# Editing a minibinder against a SpoU methyltransferase

This site on the tRNA/rRNA methyltransferase (SpoU) from Acidobacteriota poses a mixed chemical problem. Built largely from loops, it asks a binder to cover a tryptophan and several aliphatic side chains while accommodating an arginine, two acidic residues and glycine-rich backbone.

Target sequence: MSDPSRLPVAVLLDNVRSMYNVGAFFRAADGVNLQKLCLCGITAHPPKKAISKTALGAEETVPWEHGWDAVEMAKHLRAEGFQLAAIETNPEATDLFDWQPRFPVCVVFGHEVGGLLPELLALADVHMRIPMRGEKTSLNVATAGGVVLYELLRKYQALQP

Starting 75-residue binder: MLSEKQKIQALQQFFREIIKTGAELEGLEALKKAVEAFVEKLGLDPSKMNYDGFGKLSPIEQVIKMYDQVEKLIQ

This is the structural model for those sequences.
Amino acid sequence: MSDPSRLPVAVLLDNVRSMYNVGAFFRAADGVNLQKLCLCGITAHPPKKAISKTALGAEETVPWEHGWDAVEMAKHLRAEGFQLAAIETNPEATDLFDWQPRFPVCVVFGHEVGGLLPELLALADVHMRIPMRGEKTSLNVATAGGVVLYELLRKYQALQP
Amino acid sequence: MLSEKQKIQALQQFFREIIKTGAELEGLEALKKAVEAFVEKLGLDPSKMNYDGFGKLSPIEQVIKMYDQVEKLIQ
Repeated sequence: MSDPSRLPVAVLLDNVRSMYNVGAFFRAADGVNLQKLCLCGITAHPPKKAISKTALGAEETVPWEHGWDAVEMAKHLRAEGFQLAAIETNPEATDLFDWQPRFPVCVVFGHEVGGLLPELLALADVHMRIPMRGEKTSLNVATAGGVVLYELLRKYQALQP
Repeated sequence: MLSEKQKIQALQQFFREIIKTGAELEGLEALKKAVEAFVEKLGLDPSKMNYDGFGKLSPIEQVIKMYDQVEKLIQ
């Protein structure tokens, strides 16, 4: 059941390994007033001191849940009406800034090194990339999270009369 | 030879299957054998796994700690 007072965006983290990255996701999620943060697989979940160091209390305000199987969680979210957007570095993926999302949307992030499992990529309705204009080909996953969430906030606000 | 990224993806799939099938509930020795066979398949040294204190852990805690150790061996 979606909370209409929250941004109609969910985030799914599958095997995000750094607790500091998880905490940073909580901070960004609080900032955009996220619907729900789904922590999947071996992703750590509250309470953890390392998460609190970057979340700074956001783990107390952002709705979250844990599930062992990210594919099943993603299927459940799609059944609830969420468009699934995989965040990846494939240059053939849709440019985040050109994307017109259909809300509600769930954005999916994966392991800092391994990325997203092929099954999650196959399940996703759209594959998104953040344009990289410098020497690096990717961002830290939590940094990418912040960029994506605030772009979605901007896009959602643009849809309001 | 698999890249670091490919080994991490294999790790994610292996442990997802362990949890999905409930294989960790078959006992610590069975879990150790499965994980060590997997470590060998990746070309890594299973003798670097450390099981001190595992007897006090639940099956799922054992999985999480083994995952962490294999991840470190890959990286």

Every binding verdict is a prediction from a modelled interface, so structures and outcomes alike are computed, not measured. Each variant is built on, and compared with, the best design so far, called the reference.

## Arg16 to His, Ile60 to Met

In binder helix 1, Arg16 forms salt bridges with target Asp69 and Glu119 and touches Val71. In helix 3, Ile60 rests on target Trp68.

The edits boost predicted affinity, and both enter the reference. His16 lies against target Val71 and Leu117 and hydrogen-bonds to Glu119, while Met60 keeps the tryptophan contact. Compact packing may outweigh the salt bridges, though either edit could be responsible.

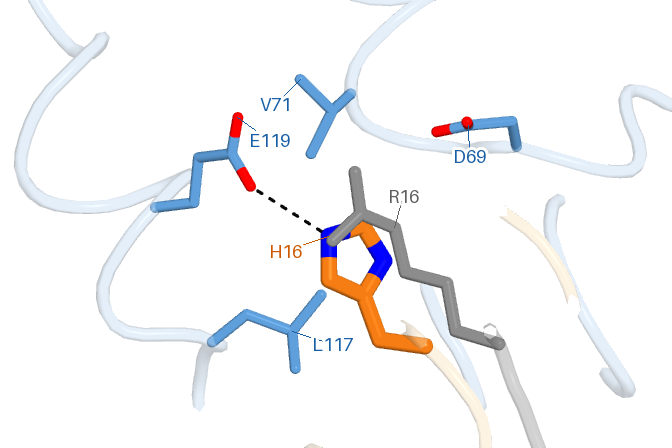
Arg16 to His near target Asp69, Val71, Leu117 and Glu119, with the old side chain gray, the new orange and target residues blue. The close-ups each come from a single predicted structure, whose polar contacts are dashed; the discussion ignores those that don't recur across predictions.

## Gln13 to Leu, Tyr67 to Lys

Gln13 in helix 1 grazes target Leu117 and Pro118, while Tyr67 in helix 3 covers target Arg17 and Ile42.

This variant is predicted to associate far less readily. Leu13 meets target Pro118, and Lys67 hydrogen-bonds to target Asn15, probably a poor exchange for aromatic packing.

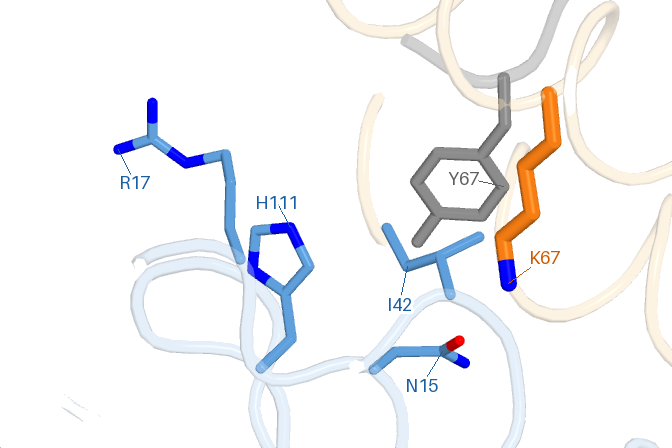
Tyr67 to Lys near target Asn15, Arg17 and Ile42.

## Gln13 to Trp, Tyr67 to Ile

The same lightly engaged glutamine and well-packed tyrosine now both become hydrophobic residues.

The binder loses much of its predicted affinity. Trp13 only brushes target Leu117, and Ile67 reaches target Ile42 but not Arg17. Both tyrosine replacements give up the arginine contact, suggesting that the ring matters.

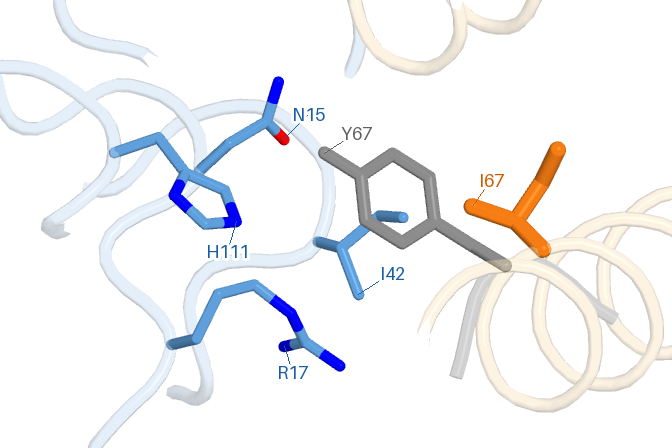
Tyr67 to Ile near target Arg17 and Ile42.

## Gln9 to Tyr, Glu71 to Asn

Gln9 in helix 1 hydrogen-bonds to the backbone of target Gly114. Glu71 in helix 3 salt-bridges target Arg17 and hydrogen-bonds to His111.

With these edits, the design becomes a far weaker binder in prediction. No reliable bound arrangement emerges, perhaps because two polar anchors change together.

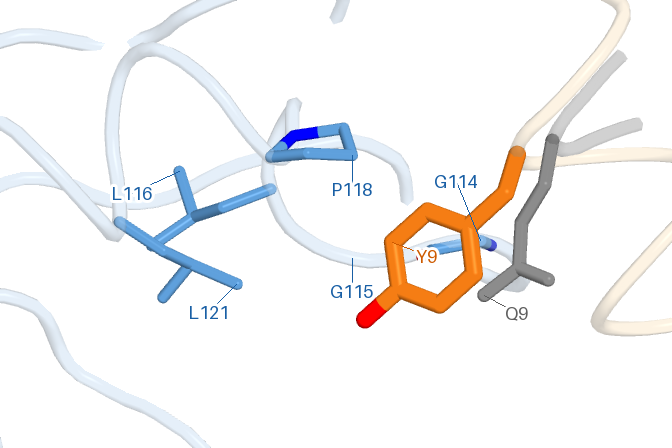
Gln9 to Tyr near target Gly114, Gly115 and Pro118.

## Lys5 to Gln, Ile19 to Leu

Along helix 1, Lys5 touches target Val113, and Ile19 sits against target Trp68 and Asp69.

The pair appears to impair modelled binding. Gln5 adds a hydrogen bond to the backbone of target Val113, but Leu19 scarcely reaches the tryptophan. Isoleucine's branching may fit better here.

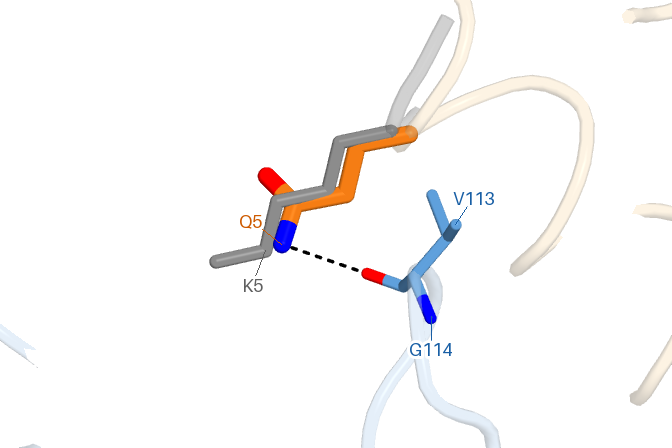
Lys5 to Gln near target Val113 and Gly114.

## Ile8 to Arg, Met60 to Pro

Ile8 in helix 1 nestles against target His111 and Val113, and Met60 against target Trp68.

The edits severely compromise predicted affinity. Both new residues keep those partners, so contacts do not explain the loss. Burying a charge or straining helix 3 with proline might.

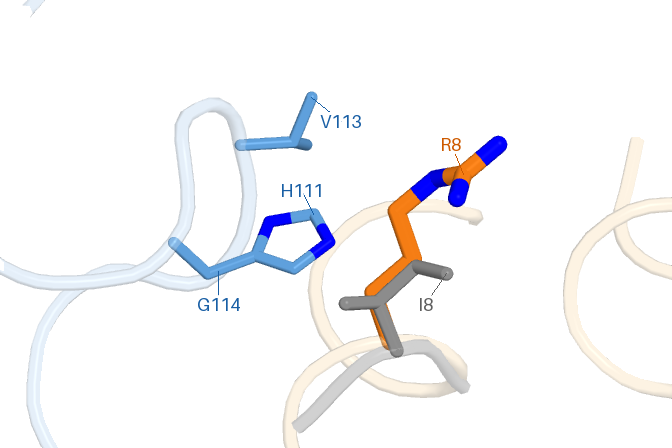
Ile8 to Arg near target His111, Val113 and Gly114.

## Lys5 to Thr, Ile19 to His

These edits again replace the side chains covering target Val113, Trp68 and Asp69.

The variant is expected to associate far less readily, and its placement is too uncertain to assign contacts. A polar ring may substitute poorly for Ile19, although Thr5 could contribute.

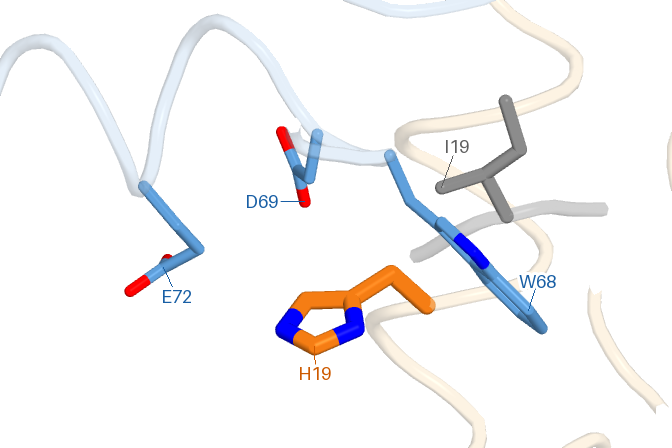
Ile19 to His near target Trp68, Asp69 and Glu72.

## Gln12 to Asn, Ser58 to Pro

Gln12 in helix 1 touches target His111 and Gly114 and hydrogen-bonds to the Gly115 backbone. Ser58, in a binder loop, has no lasting target contact.

The variant gains predicted affinity and becomes the reference. Asn12 only skims the target and Pro58 makes no steady contact, but binder Ile8 now reaches target Gly114, and His16 hydrogen-bonds to target Asp69. A shorter side chain may let helix 1 settle, or proline may stiffen the loop.

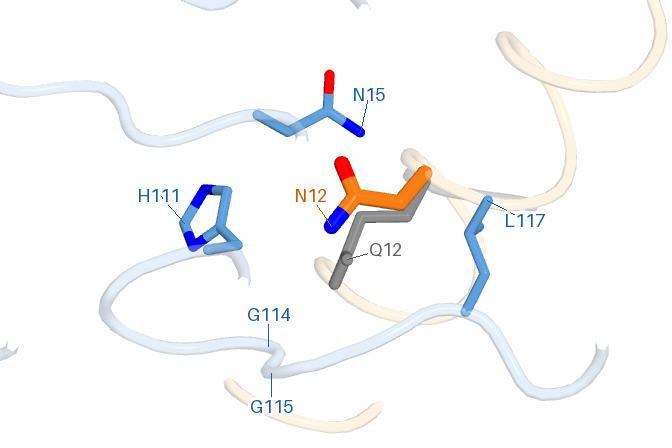
Gln12 to Asn near target Asn15, His111, Gly115 and Leu117.

## Leu11 to Met, Val63 to Ile

Leu11 in helix 1 has no regular target partner, and Val63 in helix 3 grazes target Ile42.

Once edited, the binder is predicted to be neither tighter nor weaker, so the reference stays. Met11 brushes target His111 and Ile63 holds no contact, suggesting that both positions are peripheral.

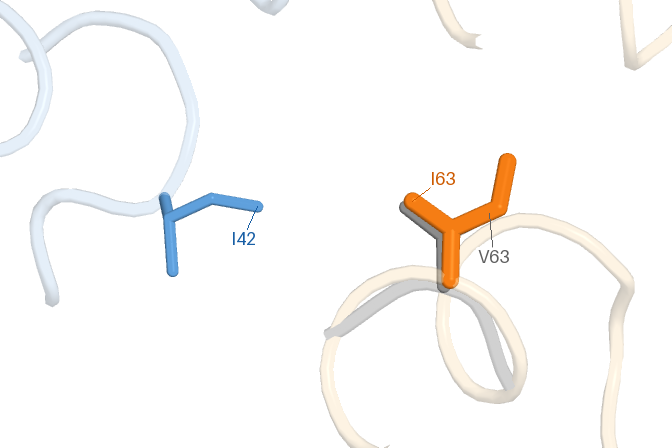
Val63 to Ile near target Ile42.

## Ile8 to Ala, His16 to Asp

Ile8 covers target His111, Val113 and Gly114, while His16 engages target Asp69, Val71 and Leu117.

These edits appear to impair modelled binding greatly. Neither new residue holds a contact, the binder shifts, and its Gln9 loses the backbone hydrogen bond. Alanine is probably too small, and aspartate may be repelled by the target's acids.

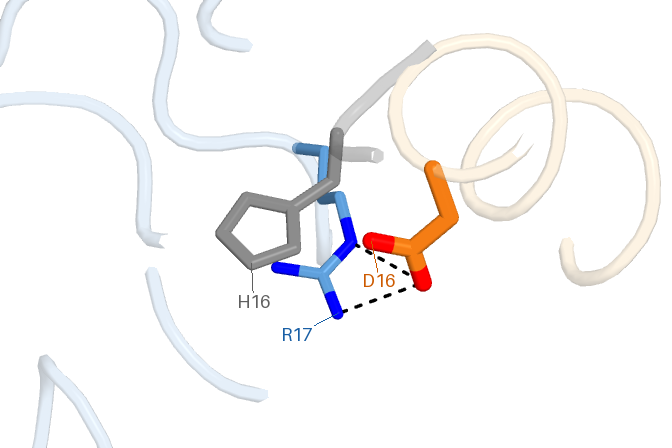
His16 to Asp, with the old binder laid onto the new pose and target Arg17 drawn.

## His16 to Lys, Lys20 to Arg

His16 hydrogen-bonds to target Asp69, and Lys20, one helical turn away, salt-bridges target Glu119.

The pair compromises predicted affinity. Lys16 keeps the hydrophobic contacts and takes over the salt bridge, but lacks the bond to target Asp69, while Arg20 disengages. Satisfying only one acid may be the cost.

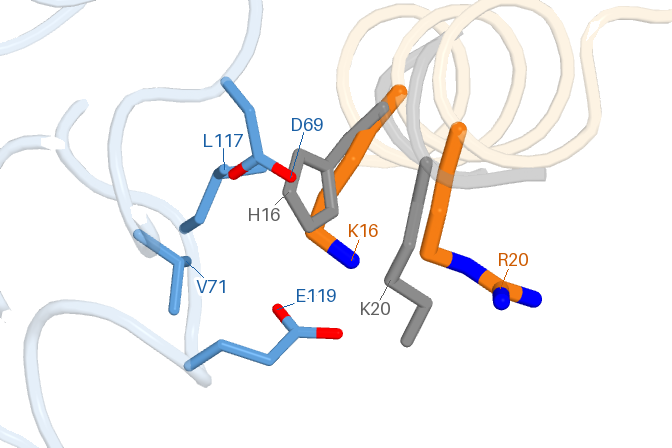
His16 to Lys and Lys20 to Arg near target Asp69, Val71, Leu117 and Glu119.

## Asn12 to Ile, Gln13 to Glu

Asn12 lightly touches target Asn15, His111, Gly115 and Leu117, and Gln13 rests on target Pro118.

The variant is predicted to associate less readily. Ile12 packs against target His111, Gly114 and Leu117, and Glu13 keeps the proline contact, but binder Gln9 loses its backbone hydrogen bond. Extra packing may displace that bond, or the new charge may be unwelcome near target Glu119.

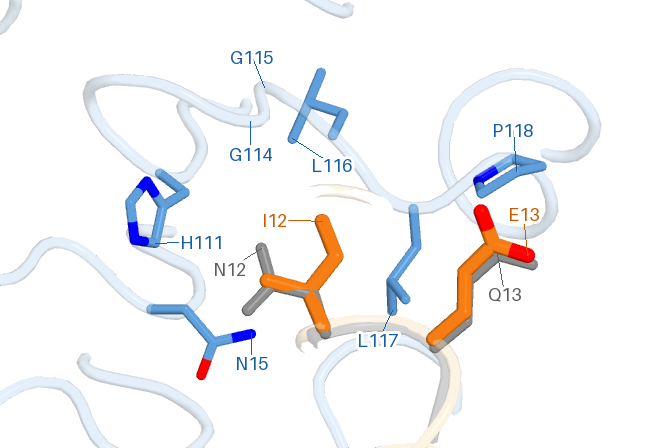
Asn12 to Ile and Gln13 to Glu near target His111, Gly114, Leu117 and Pro118.

## Glu40 to Lys, Asn50 to Asp

Glu40 in binder helix 2 and Asn50 in a loop have no steady target partners.

The variant keeps its predicted affinity and is not carried forward. The new residues also stay off the target, which probably explains the tolerance.

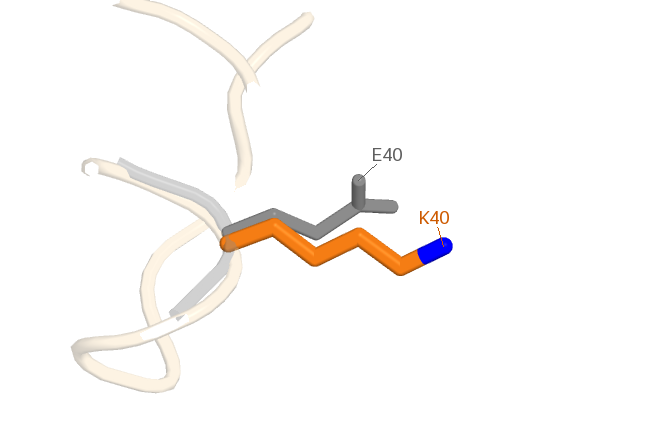
Glu40 to Lys, with no target residue close enough to draw.

## Lys20 to Gly, Met60 to Asn

Lys20 pairs with target Glu119, and Met60 lies on target Trp68.

After these edits, the design is computed to be a far weaker binder, with no dependable bound arrangement. Removing a charge and a hydrophobic side chain probably hurts, and glycine may loosen helix 1.

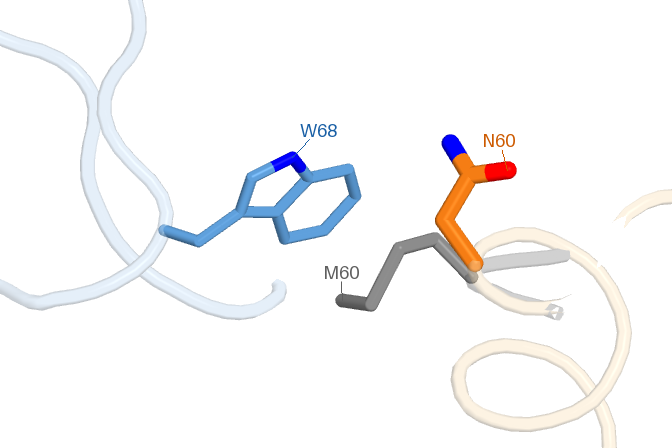
Met60 to Asn near target Trp68, with the variant laid onto the earlier design's pose.

## Gln13 to Tyr, Glu71 to Gln

Gln13 contacts target Pro118, while Glu71 links target Arg17 and His111.

The edits appear to impair modelled binding. Tyr13 only grazes target Leu117, and Gln71 keeps just the histidine hydrogen bond. Binder Lys20 also loses its salt bridge, so weaker charge pairing is a plausible cause.

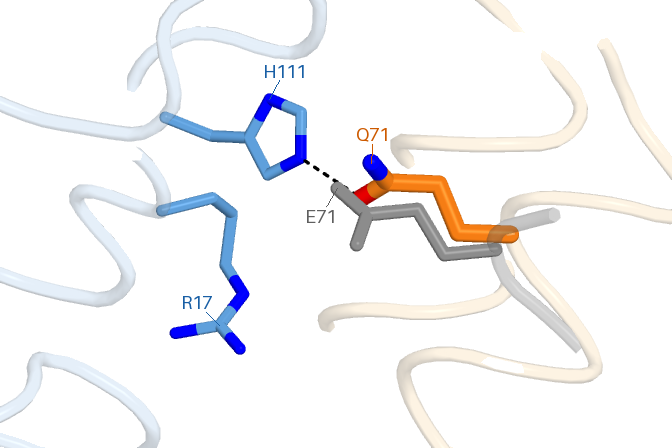
Glu71 to Gln near target Arg17 and His111.

## Glu4 to His, Gln13 to Asn

Glu4, early in helix 1, skims target Val113, and Gln13 meets target Pro118.

The edits spare predicted affinity, leaving the reference in place. His4 still skims the valine, and Asn13 brushes target Leu117 and Pro118. Neither original side chain seems essential, though new contacts elsewhere with target Trp68 and Ile42 may compensate.

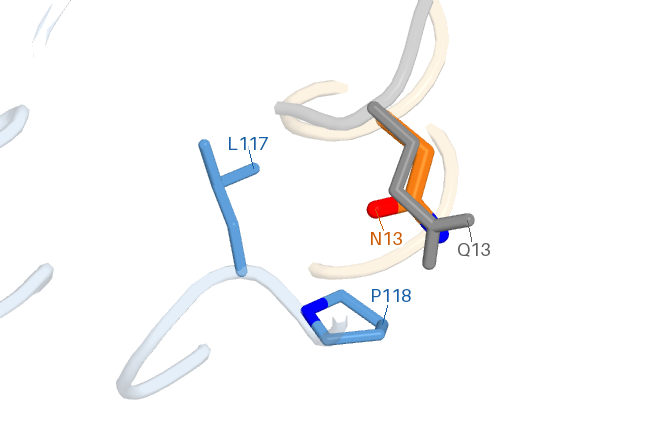
Gln13 to Asn near target Leu117 and Pro118.

## Glu4 to Gln, Glu71 to Ser

Glu4 hardly reaches target Val113, whereas Glu71 holds target Arg17 and His111.

This variant is expected to associate less readily. Neither replacement keeps a steady contact. Since position 4 tolerates histidine, losing the Glu71 carboxylate is the likelier cause.

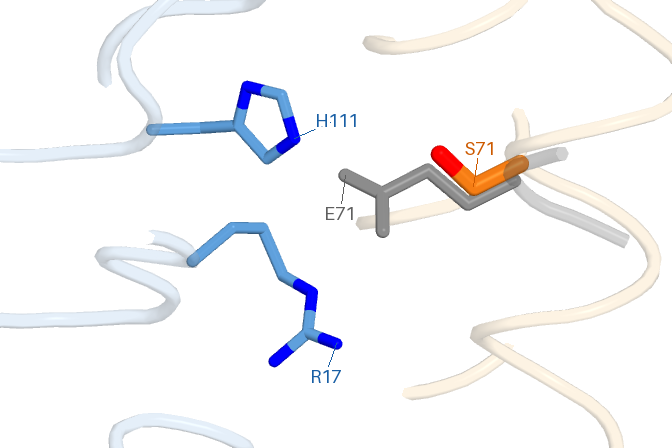
Glu71 to Ser near target Arg17 and His111.

## Ile19 to Leu, Glu71 to Leu

Ile19 lies against target Trp68 and Asp69, and Glu71 bonds with target Arg17 and His111.

The binder loses predicted affinity heavily. Leu19 retains only the tryptophan contact, and Leu71 merely grazes the histidine. The missing salt bridge probably compounds poorer packing.

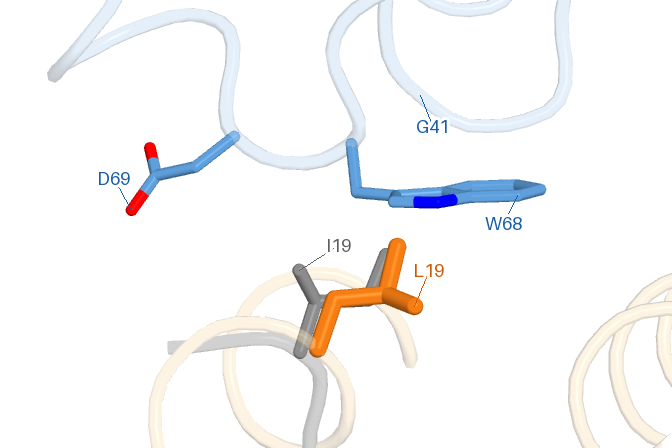
Ile19 to Leu near target Gly41, Trp68 and Asp69.

## The final design and what this target wants

The best design carries Gln12 to Asn, Arg16 to His, Ser58 to Pro and Ile60 to Met. It is predicted to bind far better than the start, with a confidently modelled interface.

Final sequence: MLSEKQKIQALNQFFHEIIKTGAELEGLEALKKAVEAFVEKLGLDPSKMNYDGFGKLPPMEQVIKMYDQVEKLIQ

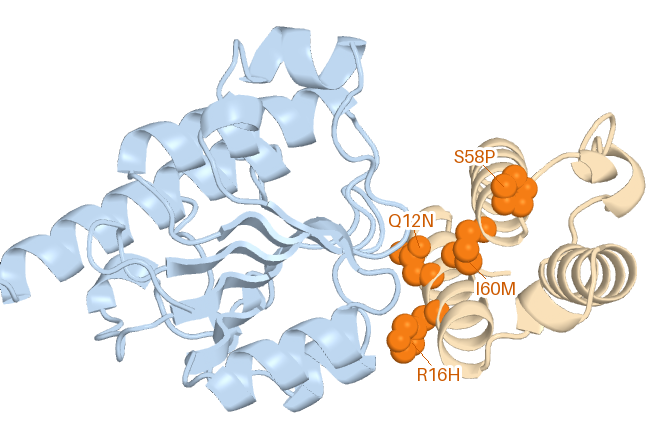
The final complex, with the target pale blue, the binder pale orange and side chains that differ from the start as orange spheres.

The predictions favor an interface carried by binder helices 1 and 3, although paired edits leave each residue's role an inference. Hydrophobic shape comes from Ile8 against target His111, Val113 and Gly114, and from Ile19, Met60 and Ile64 around target Trp68. Target Arg17 is best met by an aromatic ring at binder position 67 and a carboxylate at 71, alongside the unedited Asp68.

They also favor Gln9 bonding to the target backbone, a small polar residue at 12, and His16 with Lys20 to serve both target acids. They disfavor shrinking or charging position 8, putting an acid at 16, reshaping Ile19, placing proline or a small polar residue at 60, and removing the ring at 67 or the charge at 71.